A phenylalanine on one of the target's helices sits in the middle of this binding site, with a tyrosine beside it and an arginine just beyond. The target is a GntR family transcriptional regulator, and its partner is a 91-residue helical minibinder. The structures here are computed, so every effect on binding is a prediction, not a measurement.

Target sequence: MFDEGTPLFVQIAERLAGDVVDGTLPEGARVPSSNEFAAFYRINPATAAKGINLLVDQGVLEKRRGVGMFVVPGAREQLLAARRDRFADQFVVPMLAEARRLGLDLAAVLASVEQTDRALPDHDPDRSGPDSGSVLTQTPAVVPRTPKEAS

Starting binder: SGDEERDARENFLFYRLFMRMFGAQTEAAARRAVRRYIRNFSGPEEALEVAQRQHRKNIRDFRENAPGDRAALRFIQAIFRRAEELLAEEI

A model of the two together, with the target as the first chain:
Amino acid sequence: MFDEGTPLFVQIAERLAGDVVDGTLPEGARVPSSNEFAAFYRINPATAAKGINLLVDQGVLEKRRGVGMFVVPGAREQLLAARRDRFADQFVVPMLAEARRLGLDLAAVLASVEQTDRALPDHDPDRSGPDSGSVLTQTPAVVPRTPKEAS
Amino acid sequence: SGDEERDARENFLFYRLFMRMFGAQTEAAARRAVRRYIRNFSGPEEALEVAQRQHRKNIRDFRENAPGDRAALRFIQAIFRRAEELLAEEI
């Protein structure tokens, strides 16, 4: 389930960051080793290690020598804050640019947002209905989220 | 192809189950992980069948890609086995 346009180690980092954001990996929890990830992802362990190290460089994970990798306390909030800071640039700016090309004024854009929001299902992973495949209920893969090194 | 897309989706869901089982610090959290996984299927019987299929594929691929790391293999198999035990209890 990997995109060919983005380096694998970047995509591994994004998936792991998503697990921290959605609470799958709690703060303070041990993170699977590079070999454990590679076995599951069916990839070379060096590639998995490179992805994990991106998150260490960001301060999301920390290496405890001889013990393993751990989720840093505060990492979830750090990641959420960073996503909120980028929200406008990643989603709102492109939406408004397209709206201008289509001749939509601000009122029309806001009406479309409200109408679309009302049409979307209300989803809670613990209480959700029958279909869990909705993109809206998952942390989106945003390419690339983390590194200038990916390009 | 539709078969490749279905397998990719099933592998992603199995990855989600694995990570939730790995991160679970209590029996209740492990059972919640299993119940979340089941919601992606028609019921616990289908969920278990898919999990067992993905388990076999992942072990086969592990043996090809990292044949010497027996500790990682045992760890992953322990997580997969526990998840399957809890899935079977939901039937």

At the start, binder residues F14, Y15, F18, N58 and F80 surround that phenylalanine, F40. The binder's first helix also runs past target D19, L25 and P32, while its third gathers polar side chains around the arginine, R42. Each step changes the incumbent, the best design so far, and is judged against it.

The first change, F18->M, likely favors complex formation. Both side chains rest against target F40 from the first helix, but the binder shifts: its M19 now reaches target T24 and F40, and its F12 meets target R15, while its F14 leaves F40. A flexible methionine may let the helix settle where a rigid ring does not. This variant becomes the incumbent.

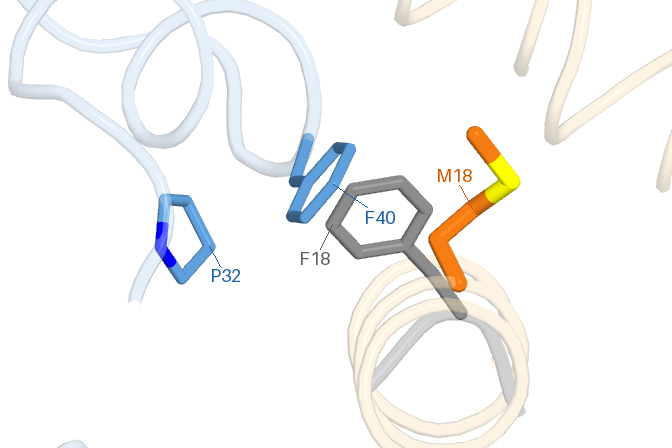
F18->M beside target P32 and F40, with the old side chain in gray, the new one in orange and target residues in blue. The close-ups each come from a single predicted structure, whose polar contacts are dashed; the discussion ignores those that don't recur across predictions.

The predicted grip of the R20->V plus I76->Y variant loosens sharply. In the incumbent, binder R20 lies against target T24, and binder I76, on the fourth helix, fits against target E36, A39 and F40. The variant cannot be placed reliably on the target. Tyrosine may be too bulky for that fit, but the two changes cannot be separated here, and neither is kept.

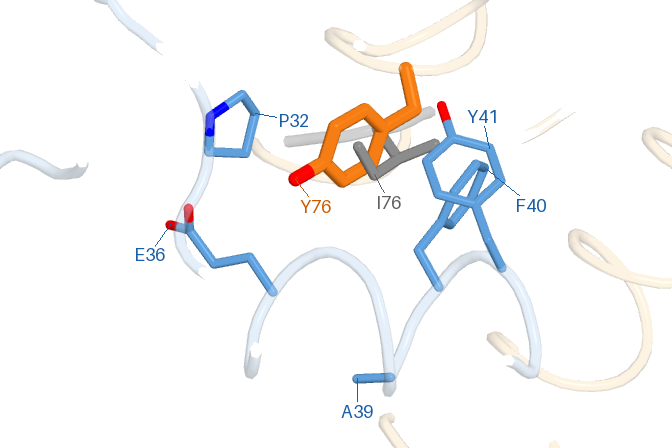
I76->Y with target P32, E36, A39, F40 and Y41.

When you put R20->A into the binder, predicted affinity holds. Alanine only grazes target T24, and binder R16 loses its salt bridges to target D19 and D22, apparently at little cost. The long side chain at 20 looks dispensable, which casts suspicion on I76->Y in the previous step. The incumbent stays.

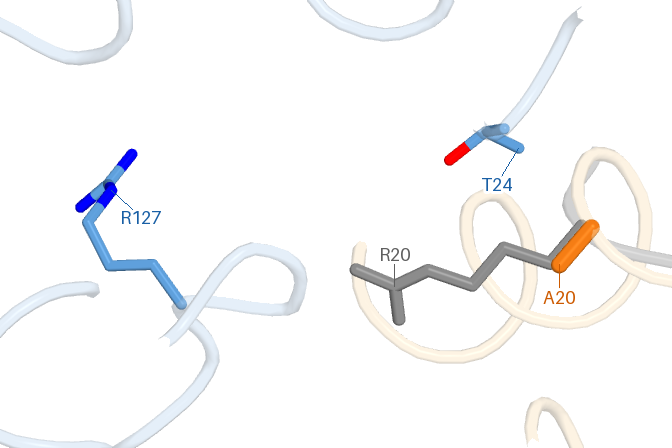
R20->A with target T24 and R127.

Against the target, N58->Q makes for a much worse predicted binder. From the third helix, asparagine hydrogen-bonds to the backbone of target A39 and F40, and also to R42. Glutamine offers the same amide one carbon farther out, yet it only skims A39 and F40 in a shifted pose. Backbone partners have little freedom to adjust, so the exact reach probably matters. N58 stays.

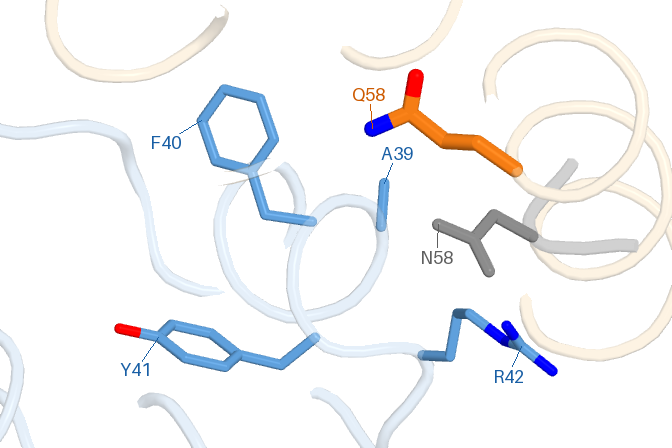
N58->Q with target A39, F40, Y41 and R42.

With E5->V and Q25->M, the binder likely ranks far below the incumbent. Valine, early in the first helix, finds target M1, where glutamate had no lasting partner. In the loop after that helix, methionine gives up glutamine's faint contact with target P26. Binder M19 also leaves target D19 and T24, and binder F22 leaves target F40. Either change could be responsible, and both are dropped.

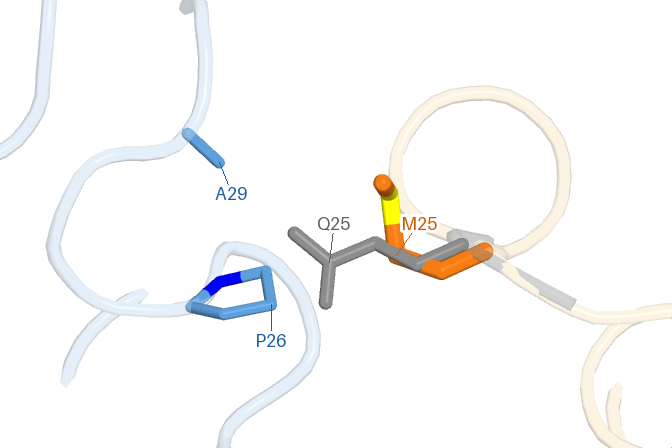
Q25->M with target P26 and A29.

The modeled interaction between the target and the R39->N variant is essentially unaffected. This arginine on the binder's second helix only brushes target D124, and asparagine makes no lasting contact. A nearby opposite charge seems to be worth little when the two hardly meet. The incumbent remains.

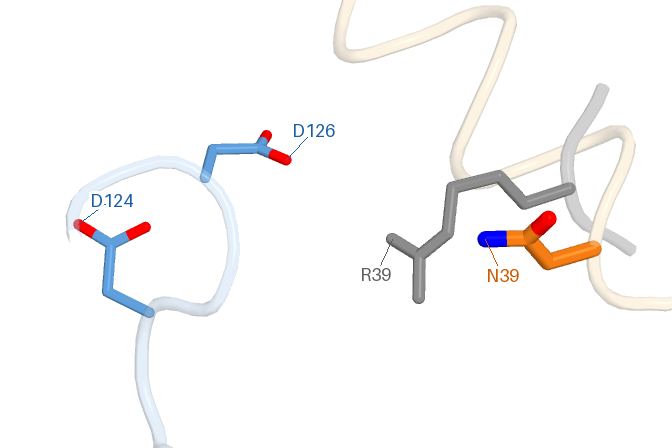
R39->N with target D124 and D126.

F12->S likely disfavors complex formation. The phenylalanine, on the first helix, lies against target R15, whose long side chain and flat charged tip make a good surface for a ring. Serine scarcely reaches it. The binder moves, and its R16 and M19 both lose contact with target D19, suggesting that the ring helps seat this stretch of helix. F12 is retained.

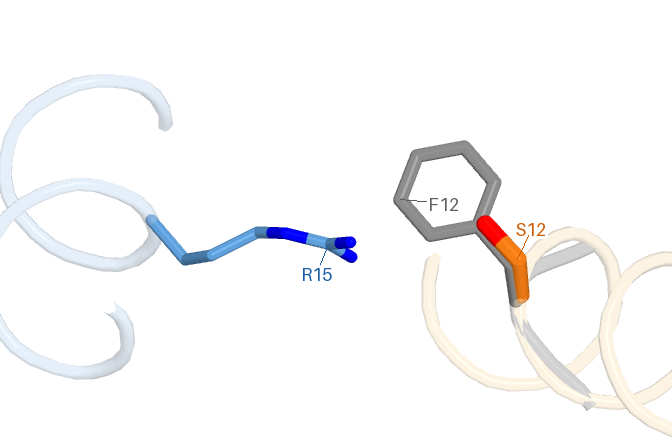
F12->S near target R15, with the old binder laid onto the new pose.

The predicted grip of the M19->I plus D61->H variant tightens. On the first helix, isoleucine keeps methionine's contacts with target D19, T24, L25 and P32, though not with F37 and F40. On the third, histidine stays against target R42 and extends to I43, hydrogen-bonding to its backbone. Branched isoleucine may fit more firmly, or histidine's reach may outweigh the loss of a negative charge near an arginine. The gain belongs to the pair, and both enter the incumbent.

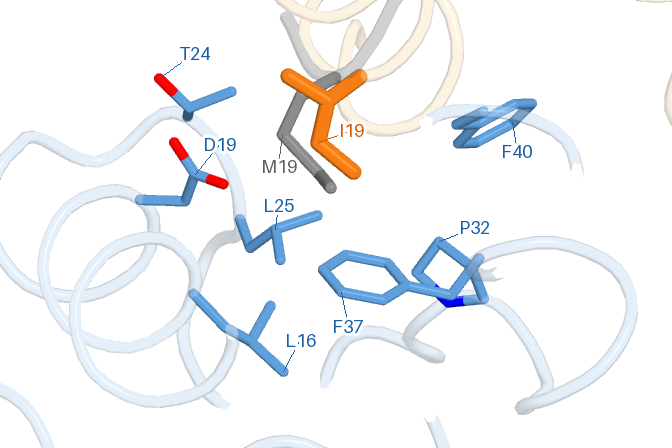
M19->I with target L16, D19, T24, L25, P32, F37 and F40.

When you put R16->K into the binder, computed affinity stays about level. Lysine forms the same salt bridges from the first helix to target D19 and D22, despite a shift in pose. In this setting, a positive charge on a long side chain appears to be enough. The incumbent keeps its arginine.

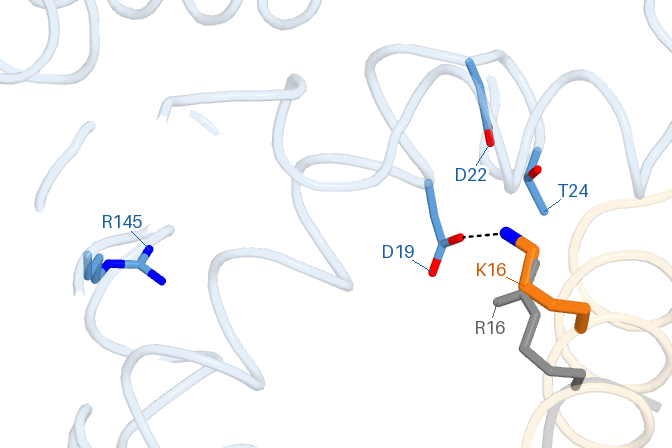
R16->K with target D19, D22, T24 and R145.

Against the target, F62->Y with A66->H makes for a far worse predicted binder. The third-helix ring moves from target N35 and A39 to A38 and A39, while histidine in the following loop loses alanine's contact with N35. Binder H61 also loses its hydrogen bond to target I43. Added bulk may push this end of the binder out of place, though neither change is tested alone. Both are discarded.

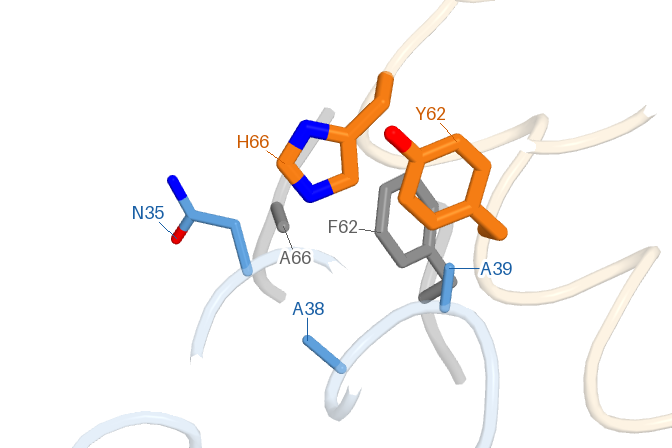
F62->Y and A66->H with target N35, A38 and A39.

With R9->V, the binder likely ranks alongside the incumbent. Valine, on the first helix, settles against target M1, which arginine only grazed. Elsewhere, binder N58 gains a hydrogen bond to the target backbone while binder H61 loses one. Chain ends are often mobile, which may limit the reward for covering M1. The change is not kept.

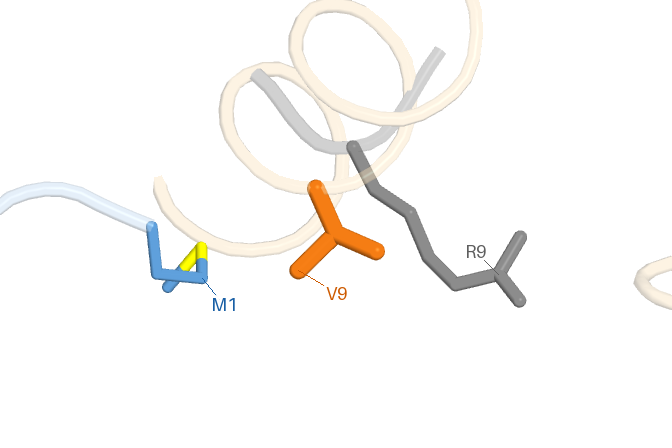
R9->V beside target M1.

The predicted interaction between the target and the R20->Q variant is about the same. Glutamine lies against target T24 as arginine does, although the pose moves. Together with the alanine result, this suggests that binder position 20 needs neither charge nor length. The incumbent stands.

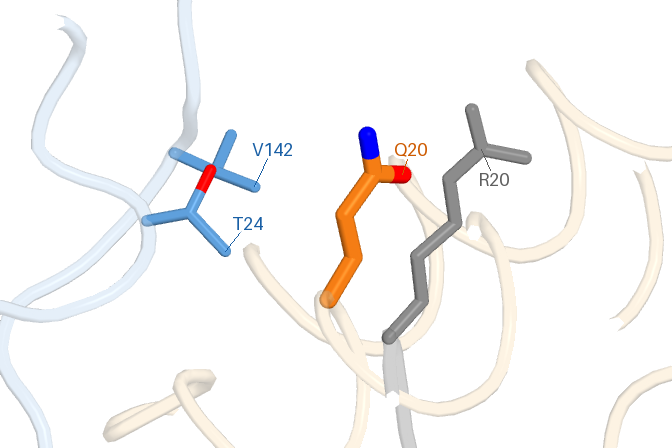
R20->Q with target T24 and V142.

Q25->M, now on its own, likely disfavors complex formation by a wide margin. Both versions of this loop residue touch target P26. The pose shifts and binder R36 gains a contact with target D126, but the contacts do not explain the drop. Methionine could also account for the earlier loss with E5->V, though that was on a different incumbent. Q25 stays.

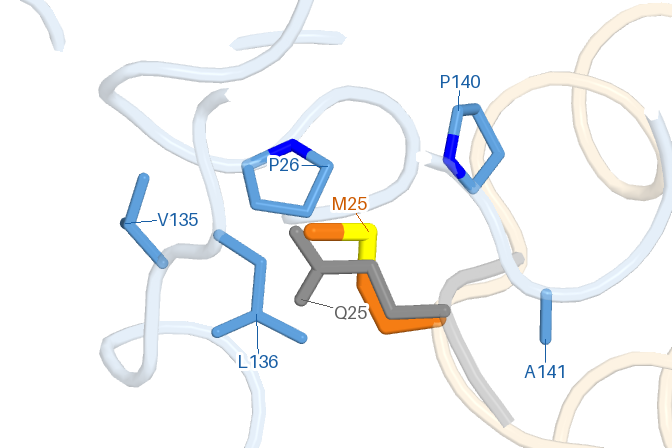
Q25->M with target P26, V135, L136, P140 and A141, the old binder laid onto the new pose.

The modeled grip of the Y15->G variant tightens greatly. This first-helix tyrosine looks useful: it hydrogen-bonds to target D19 and presses on F37, F40 and Y41, whereas glycine hardly touches the last two. Without the ring, however, the binder repositions. Its N11 hydrogen-bonds to the backbone of target Y41, and its F12 gains target F2 and Y41, at the price of some contacts with target D19, D22 and T24.

Glycine usually destabilizes a helix, so the likely benefit is room: the tyrosine may have been propping the helix away from the target's aromatic rings. A well-connected residue can still obstruct a better arrangement. G15 joins the incumbent.

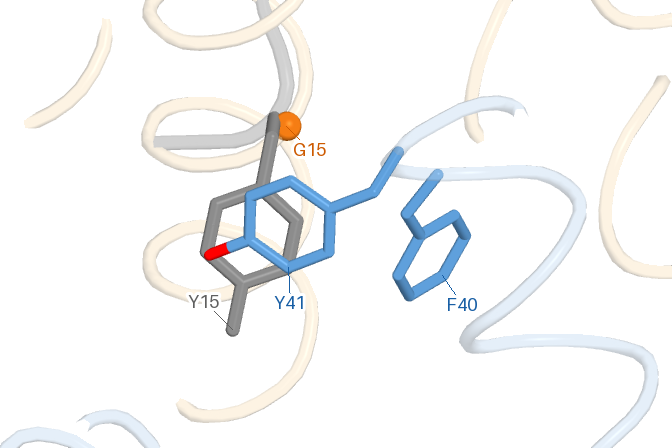
Y15->G with target F40 and Y41, the old binder laid onto the new pose.

When you put R16->N and T26->I into the binder, predicted affinity falls steeply, and no reliable pose emerges. In the incumbent, binder R16 forms a salt bridge with target D19, hydrogen-bonds to Y41 and lies along both Y41 and the like-charged R15. Binder T26, in a loop, only skims target V135, T139 and A141. Losing arginine's charge and reach is the more obvious explanation, but the loop change could matter too. Neither is kept.

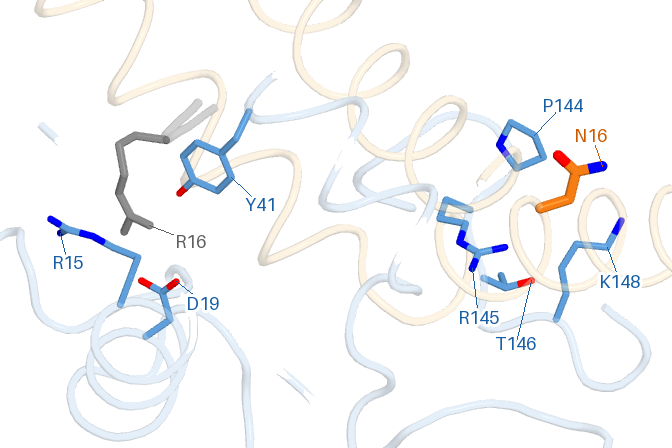
R16->N near target R15, D19, Y41 and R145, with the variant laid onto the earlier design's pose.

Against the target, G23->A makes for an essentially unchanged binder in the prediction. Glycine, at the end of the first helix, lightly touches target T24, L25 and P26, and alanine rests more fully on T24. As the pose shifts, binder F22 takes over from I19 against target L25, and binder R20 and Q25 lose contacts. The exchanges seem to cancel, and the incumbent stays.

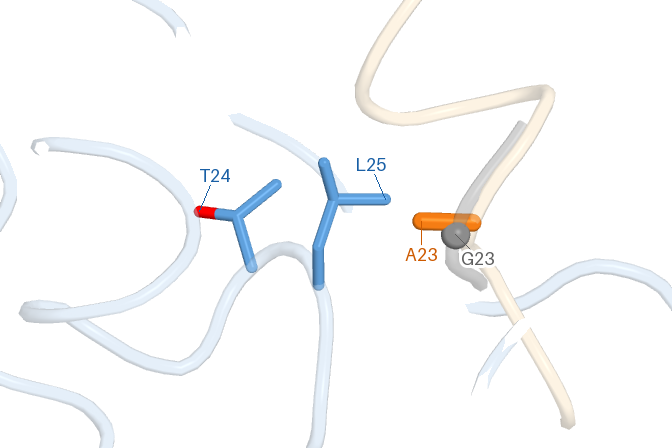
G23->A with target T24 and L25, the old binder laid onto the new pose.

With D7->I, the binder likely ranks level with the incumbent. The first helix loses a salt bridge to target R42, which isoleucine scarcely reaches. Meanwhile, binder G15 and H61 gain hydrogen bonds to the backbone of target F40 and I43, respectively. These may compensate, or the bridge may simply be worth little. D7 remains.

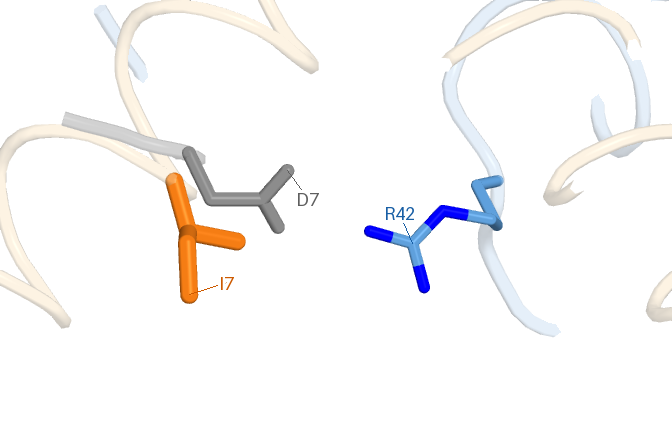
D7->I beside target R42.

The computed interaction between the target and the A8->I variant neither benefits nor suffers. The larger first-helix side chain turns a glancing touch on target M1 into a fuller contact, and the pose shifts. As with R9->V, more hydrophobic contact at the target's chain end brings no evident reward, and the change is left out.

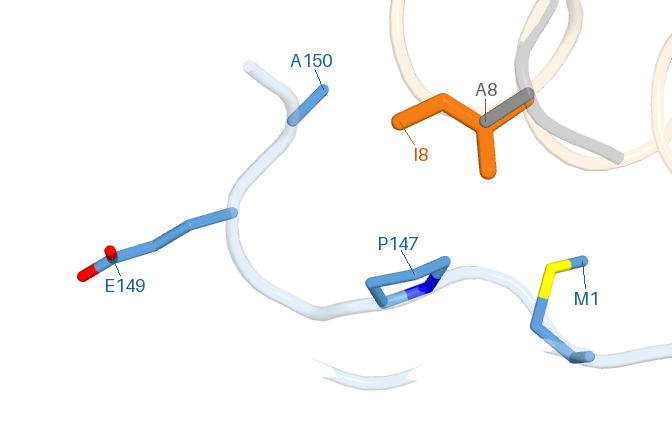
A8->I with target M1, P147, E149 and A150, the old binder laid onto the new pose.

The best design overall carries Y15->G, F18->M, M19->I and D61->H. It ranks far above the start as a predicted binder, and its interface is modeled with confidence.

Final binder: SGDEERDARENFLFGRLMIRMFGAQTEAAARRAVRRYIRNFSGPEEALEVAQRQHRKNIRHFRENAPGDRAALRFIQAIFRRAEELLAEEI

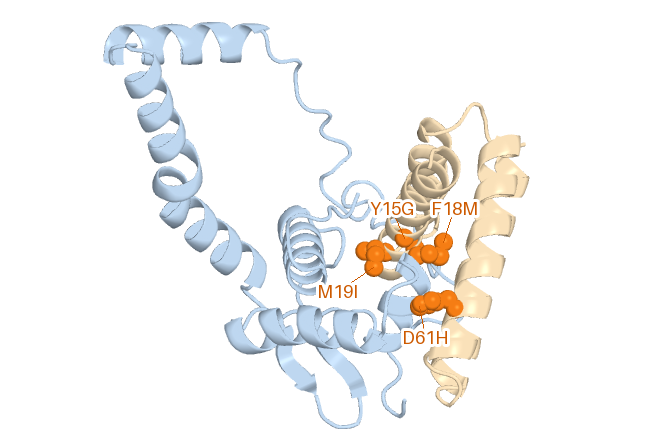
The whole final complex, with the target in pale blue, the binder in pale orange and side chains that differ from the start as orange spheres.

The predictions favor a binder that wraps target F40 in hydrophobic side chains while leaving it room. Binder M18, I19, F22, I79 and F80 supply the wrapping, and glycine at 15 does far better than tyrosine. Nearby, they favor a ring at binder position 12, lying against target R15 and Y41, and probably a long positive side chain at 16 to reach target D19.

Around target R42, the preferred surface is polar. Binder N58 places a short amide against both that arginine and the neighboring backbone, supported by binder N11, Q54 and H61, although H61's benefit is seen only together with I19. Binder positions 7, 8, 9, 20, 23 and 39 tolerate the changes tried without improving.

The predictions argue against lengthening binder N58 to glutamine, shrinking F12 to serine or replacing Q25 with methionine. More tentatively, because those changes come only in pairs, they also warn against extra bulk at binder positions 62, 66 and 76, which face the target helix running from N35 to F40.